The binder covers a surface formed by several β-strands and their adjoining loops on a DUF5753 domain-containing protein from Nocardia. The strands present mostly aromatic and aliphatic side chains, while the loops add serines and an arginine. The binder is an 86-residue minibinder that meets this surface mainly through its own strands.

Target sequence: MATNAVDVREYPLLGGQTAYAVTRGTHTILVTPPSRISSPTHWEIWRLRSSCTLARARTAAEGIEHAHAILTR

Starting binder sequence: SKENLVPGILEDKDGKLSSVTIDVDELRTSLGSLVKVTKNDGTEIELILKRKVVNDSQSPAGVVFVDKDGNEHYVNVLLSANQRLN

This is the structural model for those sequences.
Amino acid sequence: MATNAVDVREYPLLGGQTAYAVTRGTHTILVTPPSRISSPTHWEIWRLRSSCTLARARTAAEGIEHAHAILTR
Amino acid sequence: SKENLVPGILEDKDGKLSSVTIDVDELRTSLGSLVKVTKNDGTEIELILKRKVVNDSQSPAGVVFVDKDGNEHYVNVLLSANQRLN
Repeated sequence: MATNAVDVREYPLLGGQTAYAVTRGTHTILVTPPSRISSPTHWEIWRLRSSCTLARARTAAEGIEHAHAILTR
Repeated sequence: SKENLVPGILEDKDGKLSSVTIDVDELRTSLGSLVKVTKNDGTEIELILKRKVVNDSQSPAGVVFVDKDGNEHYVNVLLSANQRLN
């Protein structure tokens, strides 16, 4: 197994906001900025290739912490 | 139009992620249609719309494309309230 470390990468989005991808091994969790549809004030944490929200956070940093915790359980 | 552009994160066939922009009207077309996906550097790629993964919250939404070789590309798109995918 080549990677046990958690990696965080930034992805600039249209409109100046940033999404984060938090990866350990083959597992990636996205941390995305607030959406106007269901969570206008909260970041959403969800698995890559999925539309199922795992958690919500008030800040990007909190969202990344949630993603890290999920990946290291 | 410009107001129809939505941001997303594309995973290519090799697992590499990129920030992309897509015209949401193209996502509302029939499955099997060609959709233009634009990367931040302006690179445009055309992919075939294979299926849409939508849940009750409607954001984020998932879309699966295929390329000409049959490889799947997954995009998670960030929609606003007036940009539902059917």

Every structure and outcome here is a prediction from a modelled interface, not a measurement. Each mutant carries changes to the binder and is compared with the current lead, initially the starting design.

## Leu17→Ala

The Leu17→Ala mutant ranks far worse than the starting design. Leu17, on the binder's second strand, rests against target Tyr11 and Leu48, whereas the alanine version cannot be placed reliably on the target. A methyl group is probably too short to bridge these side chains.

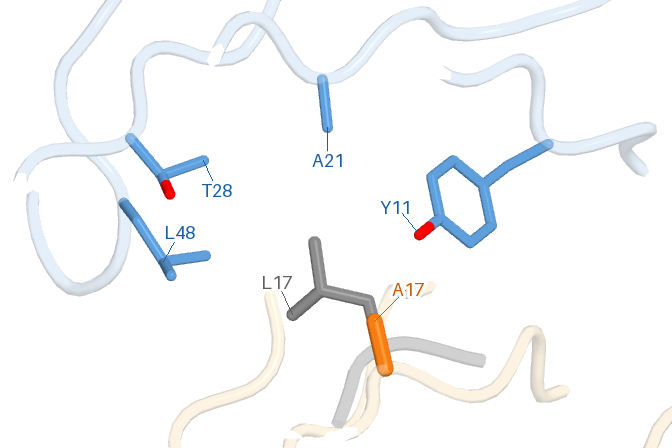
Leu17→Ala is laid onto the earlier pose, with the old side chain in gray, the new one in orange, and target Tyr11, Ala21, Thr28 and Leu48 in blue. The close-ups each come from a single predicted structure, whose polar contacts are dashed; the text goes by what most predictions agree on, which may be fewer bonds.

## Ile9→Lys + Ser19→Asn + Leu78→Asp

Ile9→Lys + Ser19→Asn + Leu78→Asp underperforms heavily in silico. In the current lead, Ile9 sits among target Tyr11, Ala19 and Leu30, Ser19 hydrogen-bonds to the backbone of target Pro12, and Leu78 lies against target Thr32 and Pro33. The mutant has no dependable modelled arrangement. Burying charges at largely nonpolar sites is a plausible cause, although the three changes cannot be separated.

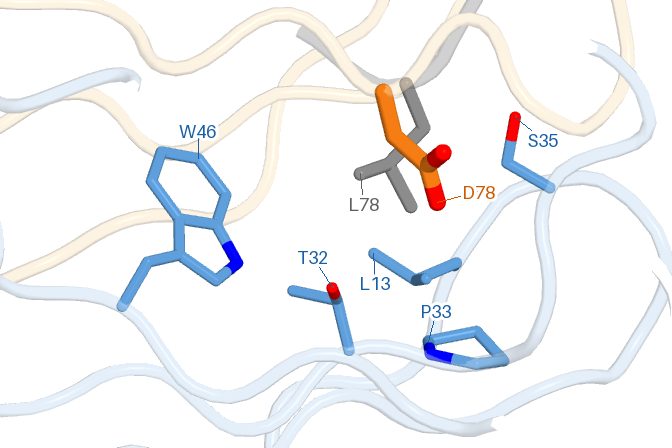
Leu78→Asp is laid onto the earlier pose beside target Leu13, Thr32, Pro33 and Trp46.

## Val53→Thr

Val53→Thr ranks about level with the current lead and is not kept. Either side chain on the fourth strand only grazes target Ser51, so the added hydroxyl seems to have little to engage. A new contact between binder Asn76 and target Leu48 brings no evident benefit.

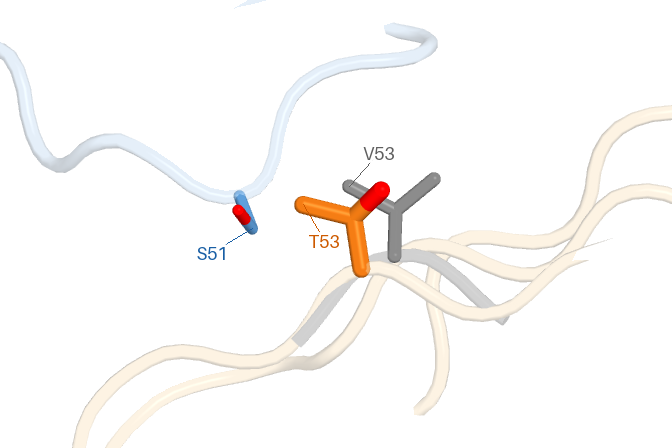
Val53→Thr is shown beside target Ser51.

## Ser18→Ala

With Ser18→Ala, the ranking is essentially unchanged, and the starting design remains the lead. Both serine and alanine make only marginal contact with target Tyr11. Neighbouring side chains on a strand point in opposite directions, which may explain why this binder position tolerates alanine while position 17 does not.

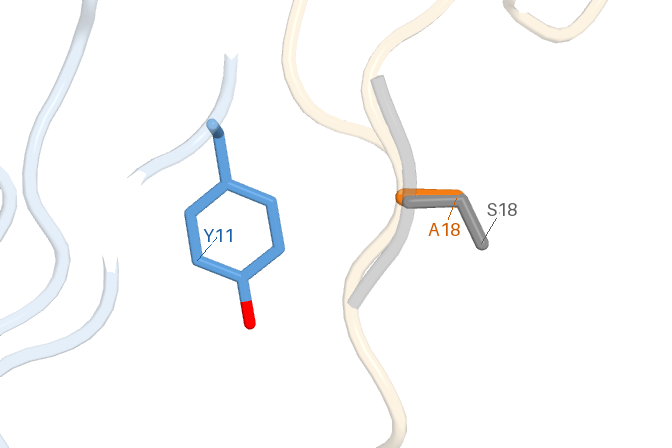
Ser18→Ala is shown beside target Tyr11.

## Gly62→Gln

Gly62→Gln outperforms the starting design in silico and becomes the current lead. The glycine, on the fifth strand, only brushes target Ser51. Glutamine lies along target Arg49 and hydrogen-bonds to its backbone. The gain probably comes from adding a side chain long enough to reach this loop, with an amide suited to its backbone polar groups.

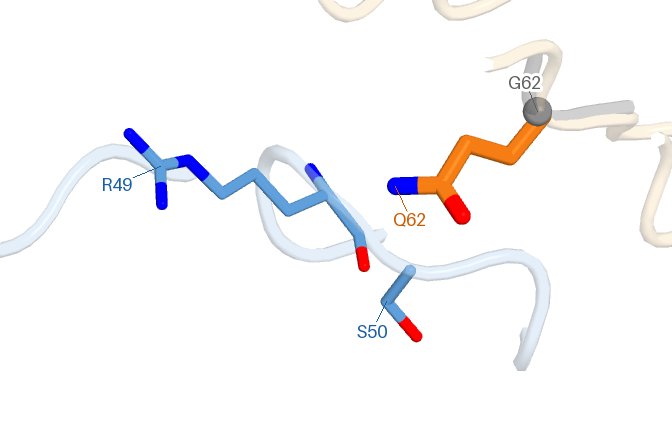
Gly62→Gln is shown with target Arg49 and Ser50.

## Leu78→Tyr

Made on the Gln62 lead, Leu78→Tyr ranks far worse and is dropped. Leucine on the sixth strand fits against target Thr32 and Pro33, but tyrosine leaves the binder without a credible placement. Together with the earlier aspartate-containing mutant, this suggests a site suited to a nonpolar side chain of moderate size.

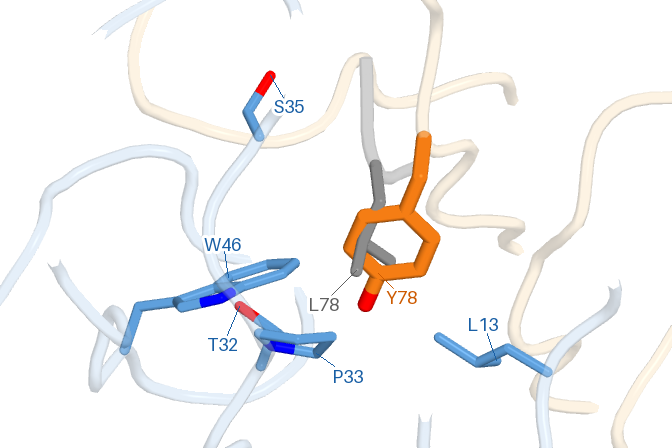
Leu78→Tyr is shown among target Leu13, Thr32, Pro33, Ser35 and Trp46.

## Val53→Ile

Val53→Ile makes no appreciable difference to the ranking, so valine stays. Despite its extra carbon, isoleucine remains at the fringe of target Ser51, as valine and threonine do. This binder position appears peripheral to the interface.

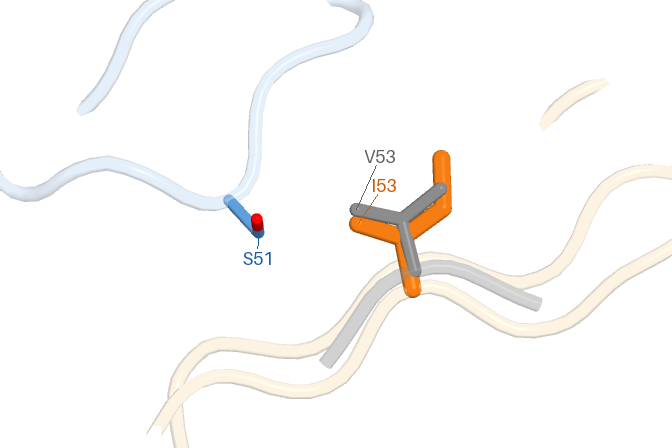
Val53→Ile is shown next to target Ser51.

## Tyr74→Ala

The Tyr74→Ala mutant underperforms the current lead in silico and is set aside. The tyrosine ring, on the sixth strand, lies against target Arg49, which alanine hardly reaches. Aromatic rings pair well with arginine's flat, charged end, so losing the ring plausibly explains the decline. Elsewhere, binder Leu78 gains contact with target Leu13, but binder Ile9 loses target Ala19, and the backbone of binder Leu79 loses its hydrogen bond to target Ser35.

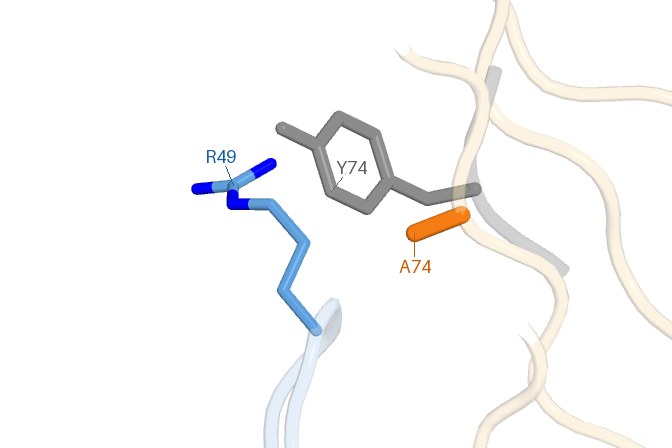
Tyr74→Ala is shown with target Arg49.

## Asn76→Asp

Asn76→Asp ranks far worse than the current lead. Asn76, also on the sixth strand, sits against target Leu30 and Trp46 and hydrogen-bonds to the backbone of target Arg49. With aspartate, no trustworthy complex emerges. The two side chains are nearly the same shape, so the likely problem is chemical: aspartate lacks the amide's hydrogen-bond donor and brings a negative charge beside hydrophobic residues.

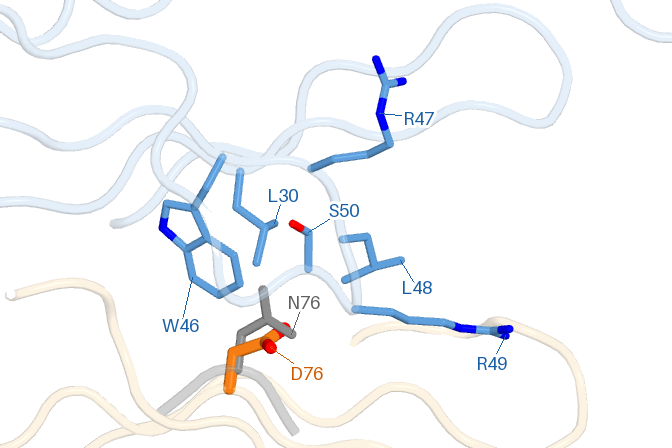
Asn76→Asp is shown with target Leu30 and the stretch from Trp46 to Ser50.

## Ser59→Trp

Ser59→Trp performs on a par with the current lead in silico and is not carried forward. This loop serine skims target Thr53, and tryptophan instead skims target Pro40, while binder Leu78 picks up target Leu13. The large ring apparently finds no pocket to fill.

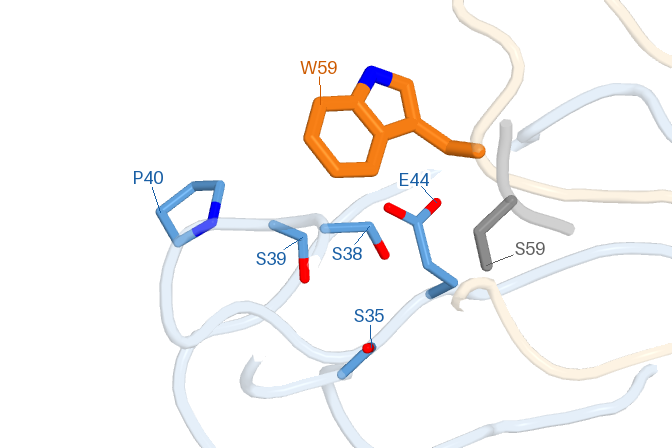
Ser59→Trp is shown near target Ser35, Ser38, Ser39, Pro40 and Glu44.

## Asn55→Ser

The ranking holds roughly steady with Asn55→Ser, and the current lead is retained. Asn55, in a binder loop, hydrogen-bonds to the backbone of target Ser51, whereas the shorter serine makes no persistent contact. The bond from binder Leu79 to target Ser35 also disappears. Both bonds seem dispensable, perhaps because water readily replaces them at the edge of the interface.

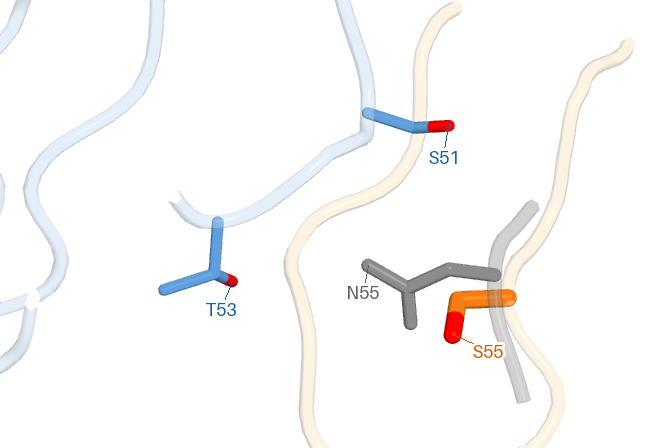
Asn55→Ser is shown with target Ser51 and Thr53.

## Ile9→Trp + Ser59→Tyr + Leu79→Thr

Ile9→Trp + Ser59→Tyr + Leu79→Thr underperforms by a wide margin in silico. In the current lead, Ile9 nestles among target Tyr11, Ala19 and Leu30, Ser59 lies just within reach of target Thr53, and the Leu79 backbone bonds to target Ser35. The mutant's position is too uncertain to assign contacts. Because position 59 tolerates tryptophan, crowding at position 9 is a reasonable suspect, but no change is isolated.

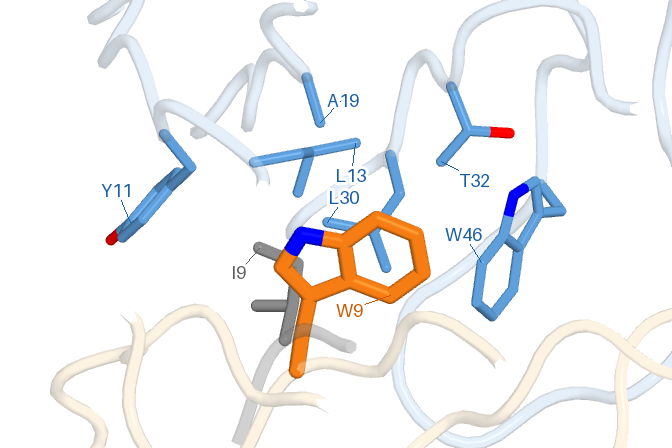
Ile9→Trp is shown among target Tyr11, Leu13, Ala19, Leu30 and Trp46.

## Leu17→Phe + Asn76→Gln + Ser80→Pro

Combining Leu17→Phe + Asn76→Gln + Ser80→Pro gives a mutant that ranks worse, and none of the changes is kept. Phe17 retains target Tyr11 but trades Leu48 for Thr28 and Leu30. Gln76 retains target Trp46 but loses Leu30 and the bond to the Arg49 backbone. Pro80, like the serine it replaces, has only glancing contact around target Arg36.

Binder Glu11 also loses target Leu48, and binder Gln62 shifts from target Arg49 to the Leu48 backbone. New contacts from binder Pro7 and Ala61 to target Leu14 and Ile37, respectively, do not compensate. A disturbed fit around target Leu48 and Arg49 may underlie the decline, though it cannot be assigned to one change.

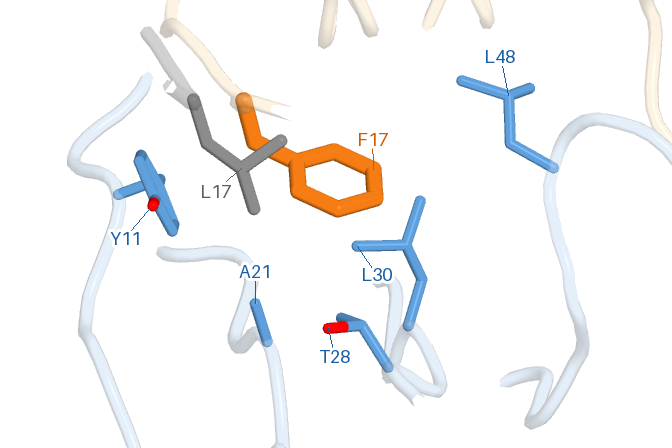
Leu17→Phe is shown with target Tyr11, Thr28, Leu30 and Leu48.

## Ser19→Ile

On its own, Ser19→Ile ranks far worse than the current lead. The serine, on the second strand, hydrogen-bonds to the backbone of target Pro12, and the isoleucine mutant cannot be positioned with confidence. Isoleucine both removes the hydroxyl and adds branched bulk. The earlier asparagine-containing mutant is also consistent with a need for a very small polar residue here.

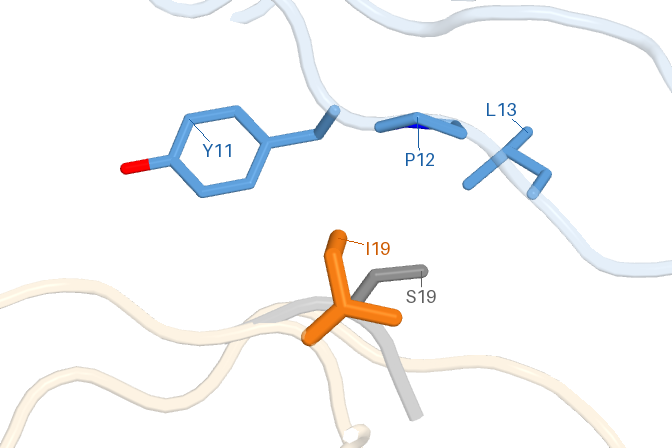
Ser19→Ile is shown beside target Tyr11, Pro12 and Leu13.

## Pro60→Tyr + Ala61→Phe + Tyr74→Phe

Pro60→Tyr + Ala61→Phe + Tyr74→Phe underperforms in silico, leaving the current lead in place. Pro60 rests on target Trp46 and Ser51, while Tyr60 keeps Trp46 and bonds to the backbone of target Cys52 and Thr53. Phe61 remains as marginal as alanine, and Phe74 preserves the contact with target Arg49. Binder Asn55 settles against target Ser51, but the hydrogen bonds from binder Asn76 to target Arg49 and from binder Leu79 to target Ser35 are lost. The Asn76 loss may outweigh the gains, although the responsible change is unknown.

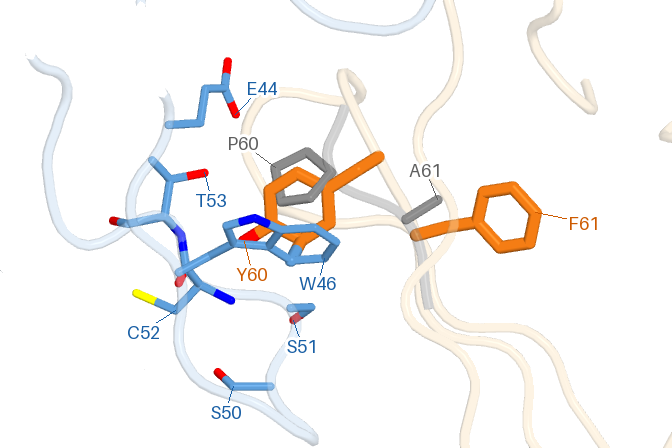
Pro60→Tyr + Ala61→Phe is shown with target Trp46, Ser51, Cys52 and Thr53.

## Leu10→Met + Asp56→Lys + Pro60→Lys

Leu10→Met + Asp56→Lys + Pro60→Lys ranks far better and becomes the current lead. Binder positions 10 and 56 have no lasting target contact before or after. On the fifth strand, Lys60 gives up proline's contact with target Ser51 and keeps Trp46, while adding a salt bridge to target Glu44 and a hydrogen bond to target Thr53. Lysine suits this site because its hydrocarbon stem can lie against the tryptophan while its charged tip reaches the glutamate.

Binder Asn55, Gln62 and Asn76 also gain close contact with target Ser51, Ser50 and Leu48, respectively, although Gln62 loses its bond to the Arg49 backbone. The contacts point to Lys60 as the likeliest contributor, but no mutant tests it alone.

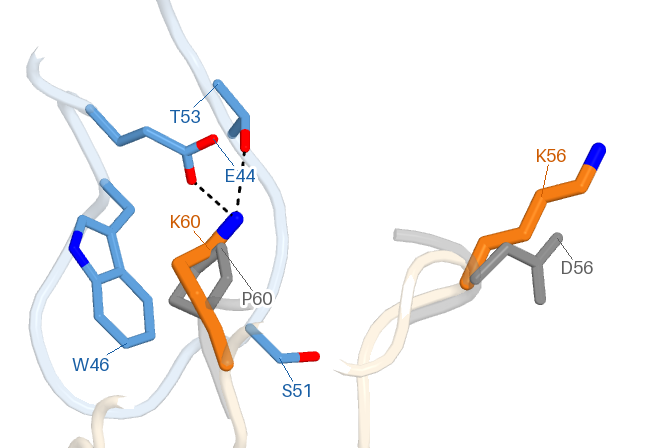
Pro60→Lys + Asp56→Lys is shown with target Glu44, Trp46, Ser51 and Thr53.

## The resulting design

This last mutant is the best design overall. It carries Leu10→Met + Asp56→Lys + Pro60→Lys + Gly62→Gln, ranks far better than the start, and has a confidently predicted interface.

Final binder sequence: SKENLVPGIMEDKDGKLSSVTIDVDELRTSLGSLVKVTKNDGTEIELILKRKVVNKSQSKAQVVFVDKDGNEHYVNVLLSANQRLN

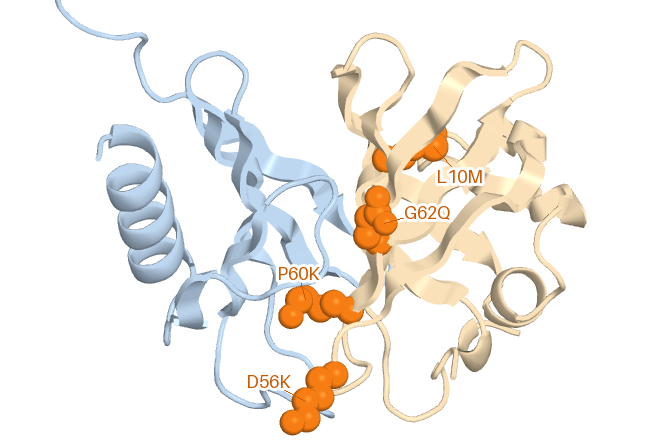
The final complex is shown with the target in pale blue, the binder in pale orange, and side chains that differ from the start as orange spheres.

The predictions favor medium-sized aliphatic side chains over the target's hydrophobic surface: binder Ile9 against target Tyr11, Ala19 and Leu30, binder Leu17 against Tyr11 and Leu48, and binder Leu78 against Thr32, Pro33 and Trp46. They also favor compact hydrogen-bond donors, Ser19 and Asn76, facing the target's backbone. Around target Arg49, the preferred binder has an aromatic ring at position 74 and glutamine at 62, alongside a salt bridge from Glu11 that no mutant tests. Lysine at binder position 60 appears to complement target Glu44 and Trp46, though its evidence comes from a combined mutant.

The models disfavor trimming binder position 17 or 74 to alanine, and placing tyrosine at 78, isoleucine at 19 or aspartate at 76. Less directly, they argue against charge at 9 or 78 and a bulky ring at 9. The single changes tried at 18, 53, 55 and 59 make little predicted difference.